# A nanobody against a mixed hydrophobic and acidic surface

A surface that mixes exposed hydrophobic side chains with carboxylates poses a chemical problem: a binder must cover the former without stripping the latter of water and leaving them unpaired. The site here, on a predicted endonuclease from unclassified Oscillospiraceae, had that character, with largely nonpolar strands bordered by acidic loops. Every structure and outcome below came from a model's prediction, not from an experiment.

Target sequence, possibly one domain of the protein: MTDKRRTGNIAEQAVVDAMTSKGFQLITRNYNVHNVGEIDIAMRKGDTVYIIEVKSRLSGNPYQSSCEAVLGSKRRKVINTTKYLLRHYGLEEYDVIFLAGCVTHNKSGLVQKIEIIPFE

Starting nanobody: QVQLVEYGGGSVQAGGYLRLSCVASGSTFSRYSFGWYRQAPGKERELVASIVPFDFTYYADSVKGRFTISRDNAKNTVYLQMNSLKPEDTAVYYCAARRFSLLGRYYWGQGTQVTVSS

The two are predicted to dock like this:
Amino acid sequence: MTDKRRTGNIAEQAVVDAMTSKGFQLITRNYNVHNVGEIDIAMRKGDTVYIIEVKSRLSGNPYQSSCEAVLGSKRRKVINTTKYLLRHYGLEEYDVIFLAGCVTHNKSGLVQKIEIIPFE
Amino acid sequence: QVQLVEYGGGSVQAGGYLRLSCVASGSTFSRYSFGWYRQAPGKERELVASIVPFDFTYYADSVKGRFTISRDNAKNTVYLQMNSLKPEDTAVYYCAARRFSLLGRYYWGQGTQVTVSS
């Protein structure tokens, strides 16, 4: 496993752990639909499904800018993949919220900060 | 459908504080996501803060640590507490709501003026 893939796996797990500690339940990770798109993390709480994009960044400065939660060109793909996910797990009646899980880590891969913020 | 009315705008001196309220009527308040936006003269409208169901929040860098968004489901009200106000916070502030089901349309309030004097 490459350092980049290992760092990404650690970041995703850190977000899952943070959400789980707040009472969220994991639905799935790395949900992929061929020729449609992918979802990093899907969690649920109450009648709401939370679709989470994990963003990793390297700590380098104490005054770092806030994590930006904009889907941009990914919006259509994320929406379509989410529809497949909801059908797959029988959650089509649920509300859906999109979040960014922003993970800051040092050069050794130690997670130093997690910010979970809503998109747009 | 939801209708939104902003309250609490006004004029204050730099370093002061204001609390904006956004009262929602109509549909189920607790299922909506809310945002506060602002628009200064000659500038584009910008997102200041937002809150989604189960109270995940976002703040723009320019207000982080000074502004706090919150909601009271019993009163169908969203608040923006604005502390340590600066002249550059002067703008019309708008409450916006949507039910975040991927295709949700924003509903907007009429806006309330905030003016911060140096």
């Amino acid at each position: 496993m490459t350092d980049k893939r290992r760092t990404g796996n650690i970041a995703e797990q850190a977000v899952v752990d943070a959400m789980t500690s707040k009472g969220f339940q994991l639905i799935t990770r790395n949900y992929n639909v061929h020729n449609v798109g992918e979802i990093d993390i899907a969690m649920r709480k109450g009648d709401t499904v939370y679709i989470i994009e994990v963003k990793s960044r390297l700590s380098g400065n104490p005054y770092q800018s806030s994590c930006e939660a904009v889907l941009g060109s990914k919006r259509r793909k994320v929406i379509n993949t989410t529809k497949y996910l909801l059908r797959h797990y029988g959650l089509e009646e649920y509300d859906v919220i999109f979040l960014a899980g922003c993970v800051t880590h040092n050069k050794s891969g130690l997670v130093q900060k997690i910010e979970i913020i809503p998109f747009e | 459908q939801v209708q939104l009315v902003e309250y609490g705008g006004g004029s204050v001196q730099a370093g002061g504080y204001l609390r904006l309220s956004c009262v929602a009527s109509g549909s189920t308040f607790s299922r909506y996501s809310f945002g506060w936006y602002r628009q200064a003269p000659g500038k584009e409208r910008e997102l200041v803060a937002s809150i989604v169901p189960f109270d995940f929040t976002y703040y723009a860098d320019s207000v982080k640590g000074r502004f706090t968004i919150s909601r009271d489901n019993a009163k169908n009200t969203v608040y923006l507490q604005m502390n340590s106000l600066k002249p550059e916070d002067t703008a019309v502030y708008y409450c916006a709501a949507r039910r975040f089901s991927l295709l949700g349309r924003y509903y907007w309030g009429q806006g309330t003026q905030v003016t911060v004097s140096s």

Numbering ran sequentially along each chain, without an antibody scheme. All edits were to the nanobody, and each step was compared with the baseline, the best design up to that point.

At the start, the nanobody's CDR2 lay across the target's hydrophobic strands. In CDR3, F100 made a backbone hydrogen bond with target V96, while R99 joined R31 of CDR1 in pairing with target D95.

## The CDR2 aromatics and their neighbours

Step 1 combined R31H, F56L and Y58L, and predicted binding was sharply reduced. The model could no longer place the nanobody confidently. R31 had paired with target D95, F56 had covered target M19, F24, Y50, L99 and I116, and Y58 had rested on target I117 and P118. Losing a charge and both rings together left the cause unresolved.

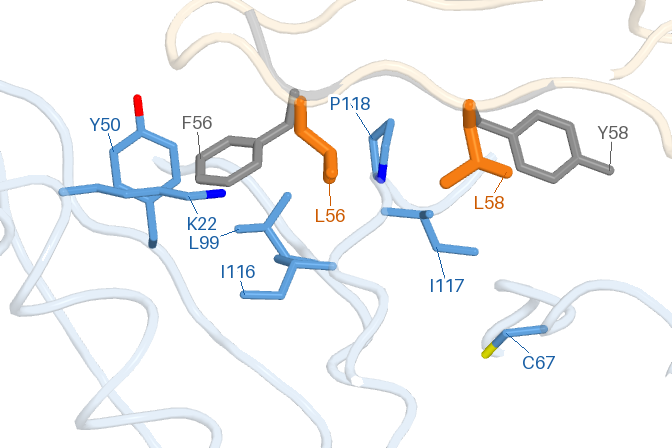
F56L and Y58L overlaid on the earlier pose near target L99, I116 and P118, with old side chains gray, new ones orange and target residues blue. These views use one predicted model apiece and draw its polar contacts as dashes; some don't hold up in repeat predictions, and the text doesn't count them.

Step 2, T57V with Y58D, also greatly reduced predicted binding. Position 57 only grazed the target before and after, and the aspartate still met target I117 and P118. A carboxylate was plausibly a poor substitute for a ring against those nonpolar residues, although the edits were not separated.

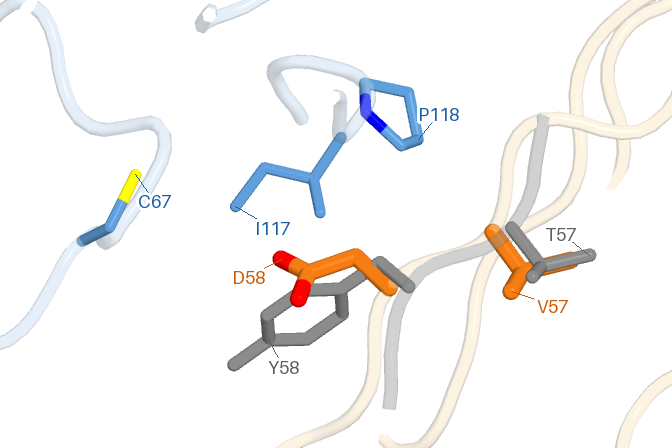
Y58D and T57V beside target I117 and P118.

## The central strand and its flanks

In step 3, F100I, L102F and Y106F cut predicted binding steeply. F100 had leaned on target I97, L102 had sat against target T82, V96 and F98, and Y106 had brushed target E120. No reliable pose remained, so keeping these CDR3 side chains hydrophobic was not sufficient.

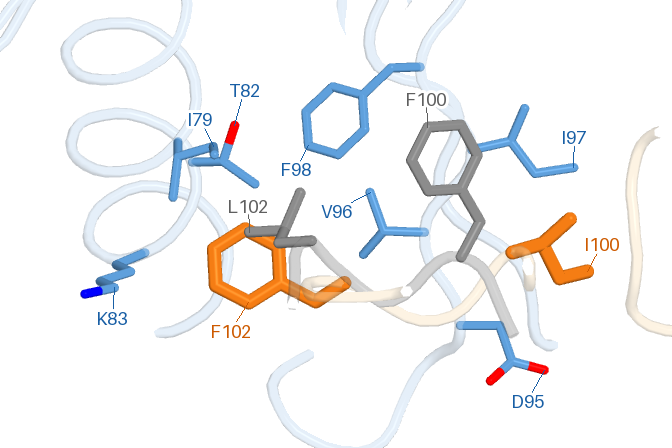
L102F and F100I near target T82, V96, I97 and F98.

R31K and V52T, in step 4, brought a large reduction in predicted binding and an uncertain pose. Lysine kept the charge that had faced target D95 but lacked arginine's forked hydrogen-bonding group. Threonine added a hydroxyl where valine had touched target I97 and P118. Either could have mattered.

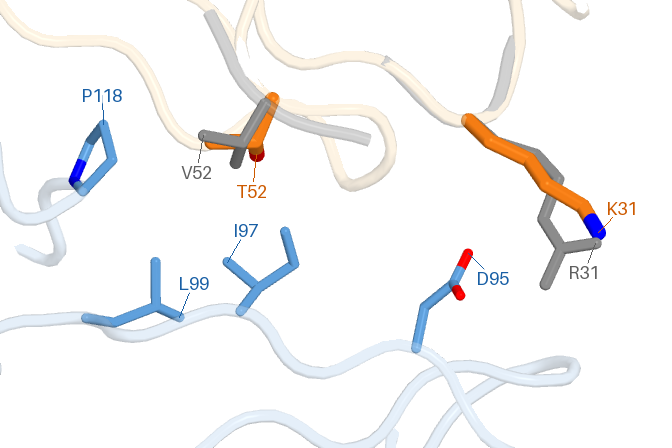
V52T and R31K overlaid on the earlier pose near target D95, I97 and P118.

Step 5 introduced R31W, F54M and L102V; predicted binding was heavily reduced, again without a dependable pose. The edits removed a charge opposite target D95, took a ring off target F24, K45 and Y50, and shortened the side chain facing target V96 and F98.

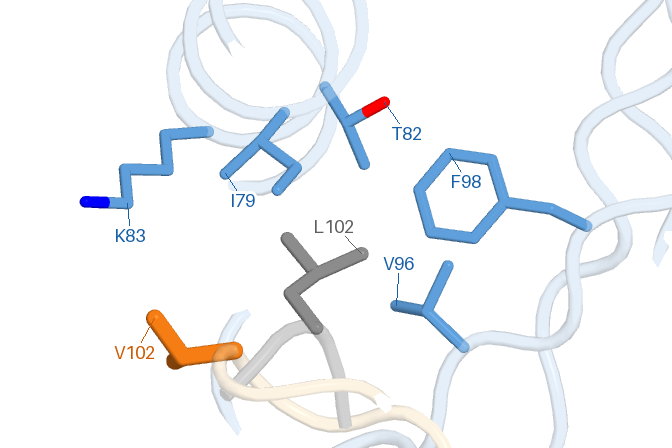
L102V near target T82, V96 and F98.

With F54L and L102G in step 6, predicted binding was essentially unchanged, and the starting design remained the baseline. Leucine still reached target F24 and Y50, though not K45, while glycine made no steady contact. Nanobody P53 lost its backbone hydrogen bond to target Y50 and F100 left target I97, but R98 gained contact with target E120. Neither original side chain seemed indispensable.

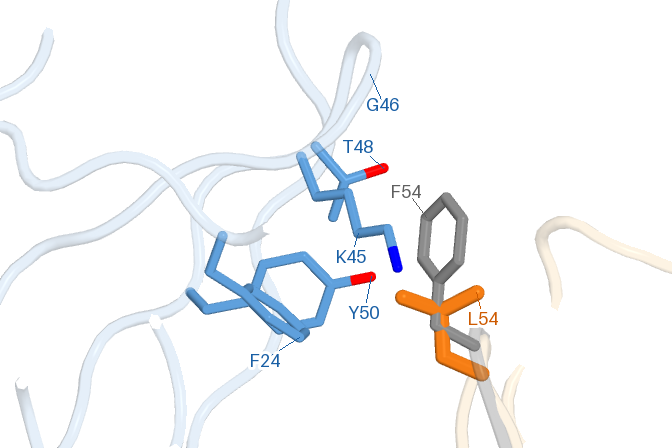
F54L beside target F24, K45 and Y50.

Step 7 made R31G, V52I and Y106R, which reduced predicted binding severely. Glycine could not pair with target D95, isoleucine added bulk by target I97 and P118, and arginine brought charge near target E120. With no trustworthy pose, their effects could not be told apart.

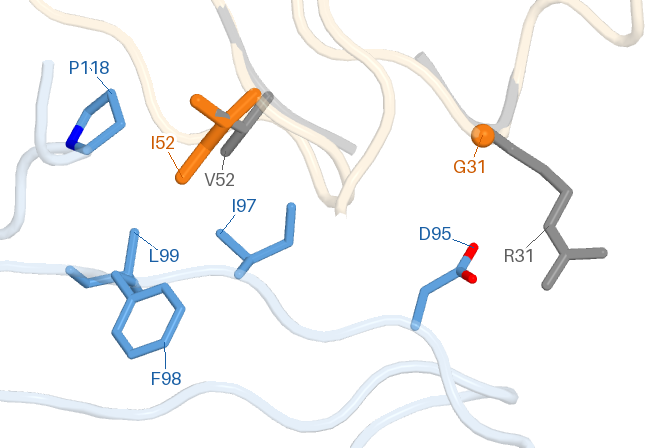
V52I and R31G overlaid on the earlier pose near target D95, I97 and P118.

Predicted binding was reduced by Y59L, F100W and L102W in step 8. Position 59 stayed off the target. W100 settled against target I79, T82, V96 and F98 without the earlier backbone hydrogen bond, and W102 moved to target K83 and L86. The larger rings may have found packing at the expense of backbone alignment.

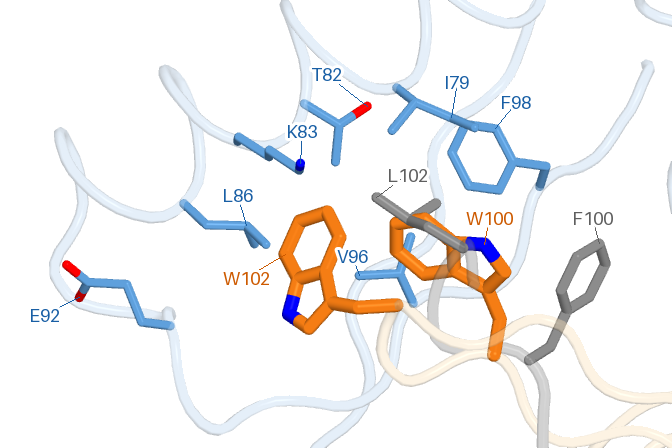
F100W and L102W among target I79, K83, L86, V96 and F98.

Step 9 joined S50Q, F54T and F56R, and predicted binding was strongly reduced, with no convincing pose. S50 had only skimmed target P118, whereas both phenylalanines had covered target F24 and Y50. Polar and charged replacements probably suited that greasy patch badly.

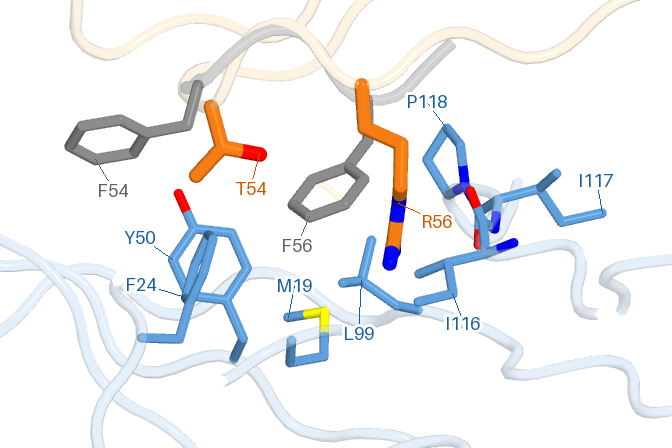
F56R and F54T overlaid on the earlier pose near target M19, F24, Y50 and L99.

F100Y alone, in step 10, greatly reduced predicted binding. The added hydroxyl, on the residue that had hydrogen-bonded through its backbone to target V96 and touched target I97, left the model unsure of the pose. The old contacts did not explain so large an effect.

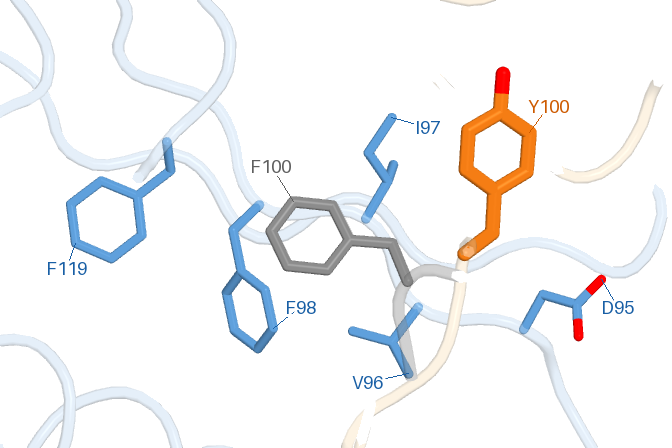
F100Y near target V96, I97 and F98.

## The acidic loop and the adjoining strands

Step 11 paired R31L with T57I. Predicted binding was sharply reduced and the pose became unreliable. T57 had only grazed target I116, I117 and P118, so the lost salt bridge from R31 to target D95 was the likelier cause, though not an isolated one.

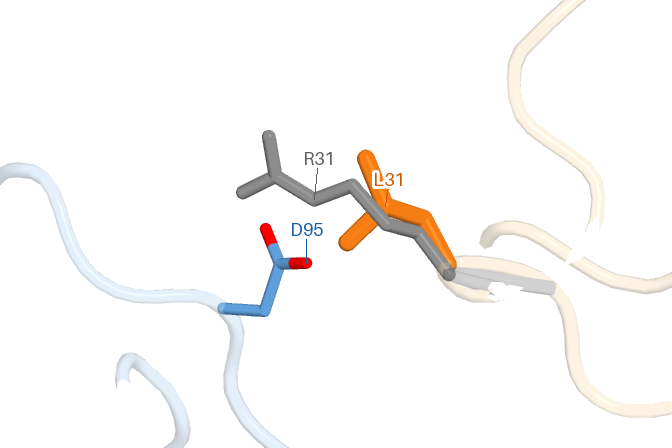
R31L overlaid on the earlier pose beside target D95.

In step 12, F54L, S101R and L102R improved predicted binding, and all three entered the baseline. S101 had scarcely touched target V96, and L102 had made nonpolar contacts; now both arginines formed salt bridges with target E93, and R101 also hydrogen-bonded to its backbone. L54 stayed on target F24 and Y50, and nanobody Y58 gained target E68. Hydrogen bonds from nanobody P53 and D61 were lost, as was F100's packing on target I97. Since F54L had also appeared in the neutral step 6, charge pairing was the more plausible source of the gain.

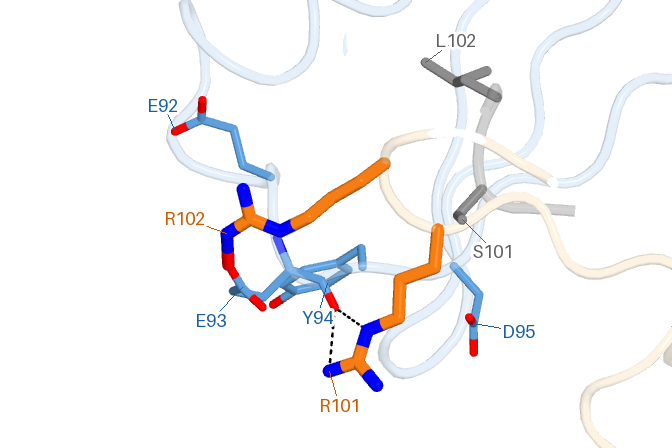
L102R and S101R near target E92, E93 and D95, with the old binder laid onto the new pose.

Step 13, Y58F with R98G, reduced predicted binding by a wide margin and left no credible pose. Y58 had lain against target E68 and P118, and R98 had paired with target E120 despite sitting near the like charge of target R75. Deleting the hydroxyl, breaking the salt bridge or loosening CDR3 could each have contributed.

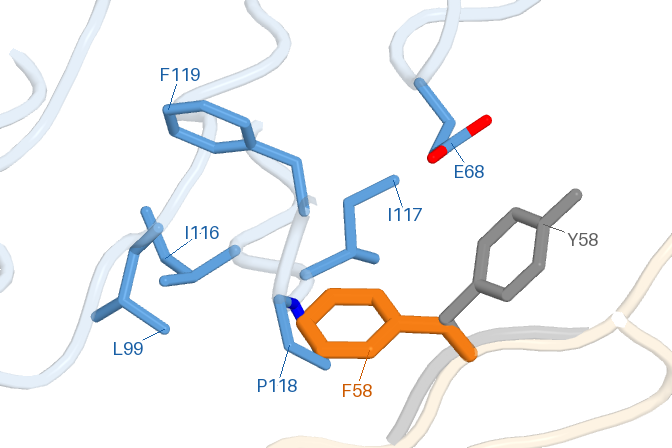
Y58F overlaid on the earlier pose near target E68, I117 and P118.

The single edit P53L in step 14 caused a large reduction in predicted binding, and the pose lost definition. Proline had rested on target I97. Leucine was also nonpolar, which suggested that proline's compact shape or its restraint of the CDR2 backbone mattered.

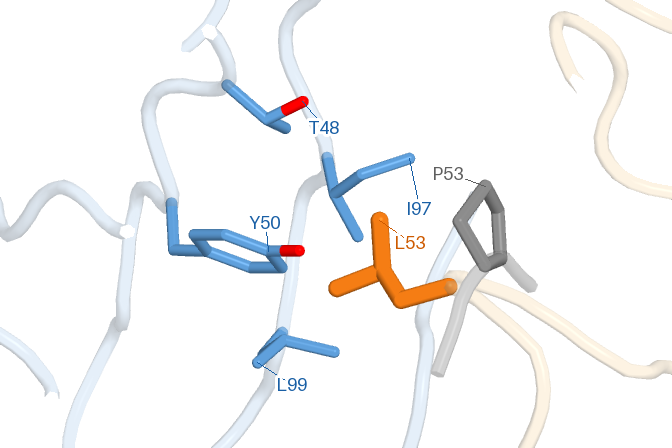
P53L overlaid on the earlier pose near target Y50, I97 and L99.

## CDR3 and CDR2 along the strand

Step 15 combined F100Y with L103G; predicted binding improved, and both edits were carried forward. Tyrosine kept what phenylalanine had in this baseline: packing on target I79, V96 and F98, and the backbone hydrogen bond to V96. Position 103 had no steady contact either way, and nanobody D61 drew near the like charge of target E68. These contacts did not explain the gain. The contrast with step 10 suggested that tyrosine depended on its surroundings, perhaps the new arginines or glycine's flexibility.

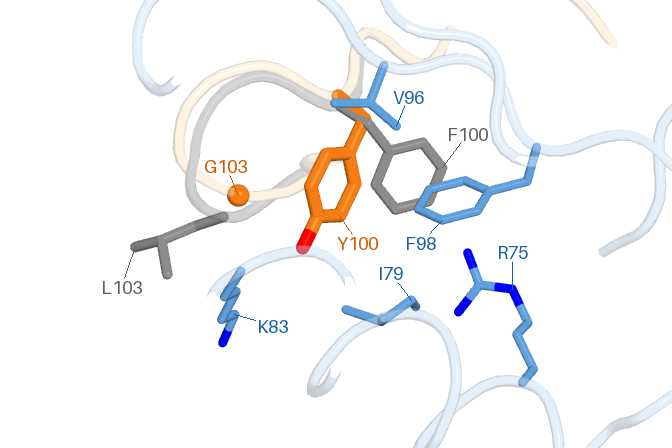
F100Y and L103G near target I79, V96 and F98.

R98L, R101S and R102G made up step 16, where predicted binding was greatly reduced. The salt bridges to target E120 and E93 disappeared. L98 and S101 merely brushed the target, and G102 had no steady contact. This supported a role for the arginines as a group, without ranking them.

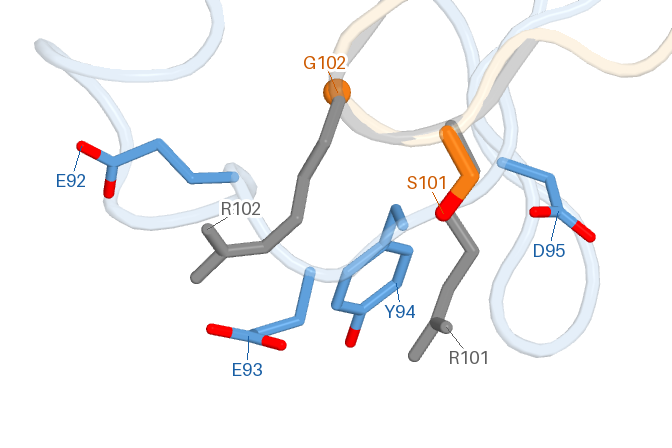
R101S and R102G opposite target E92, E93 and D95.

In step 17, V52T alone improved predicted binding and joined the baseline. Threonine, close to valine in shape, still packed on target I97 and P118. Nanobody D61 no longer sat near target E68, which might have eased repulsion, but the local contacts offered no explanation. The loss in step 4 may therefore have reflected R31K or the earlier background.

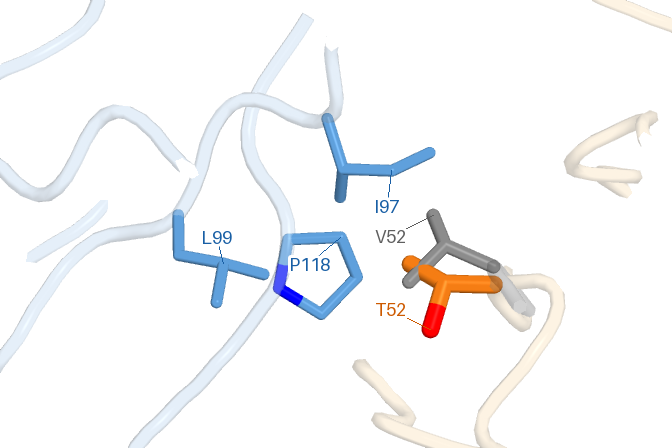
V52T beside target I97, L99 and P118.

Step 18 brought R31N, F56L and T57S, and predicted binding was steeply reduced, with the pose again uncertain. R31 had by then been pairing with both target D47 and D95, F56 had covered target M19, F24, L99 and I116, and T57 had remained marginal. Neutralizing the charge and shrinking the ring were both plausible causes.

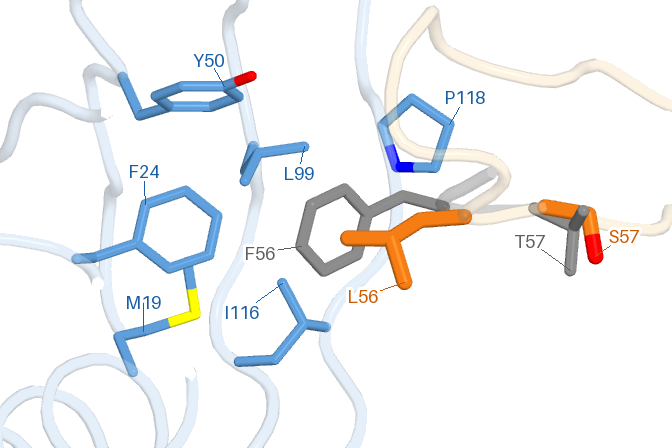
F56L and T57S overlaid on the earlier pose near target M19, F24, L99 and I116.

## What this target wants from a binder

The best design came from step 17 and carried V52T, F54L, F100Y, S101R, L102R and L103G. Its modelled interface was confident, and its predicted binding was greatly improved over the start.

Final nanobody: QVQLVEYGGGSVQAGGYLRLSCVASGSTFSRYSFGWYRQAPGKERELVASITPLDFTYYADSVKGRFTISRDNAKNTVYLQMNSLKPEDTAVYYCAARRYRRGGRYYWGQGTQVTVSS

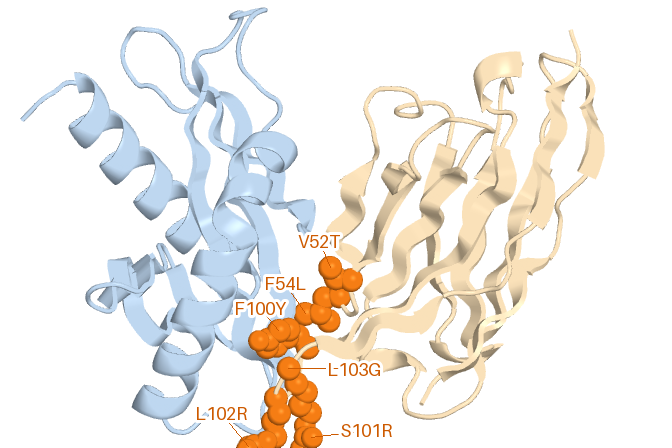
The final complex, with the target pale blue, the binder pale orange and side chains that differ from the start as orange spheres.

The predictions favored nonpolar cover over the strands. The nanobody placed F56 on target M19, F24, L99 and I116, Y58 on target E68, I117 and P118, and compact T52 and P53 on target I97. Leucine sufficed at 54, against target F24. Position 100 suited a single aromatic ring over target I79, V96 and F98, with its backbone bonded to V96; tyrosine was favored only in the remodelled CDR3.

Around that core, the predictions favored arginines facing the target's acids: R31 for D47 and D95, R99 for D95, R101 and R102 for E93, and R98 for E120, which also hydrogen-bonded to nanobody Y106.

They argued against leucine at 53, paired tryptophans in CDR3, charges on the hydrophobic patch and stripping away the arginines. Every variant replacing nanobody R31, F56 or Y58 fared much worse, though always alongside other edits, so keeping those residues was a prudent reading rather than a demonstrated requirement.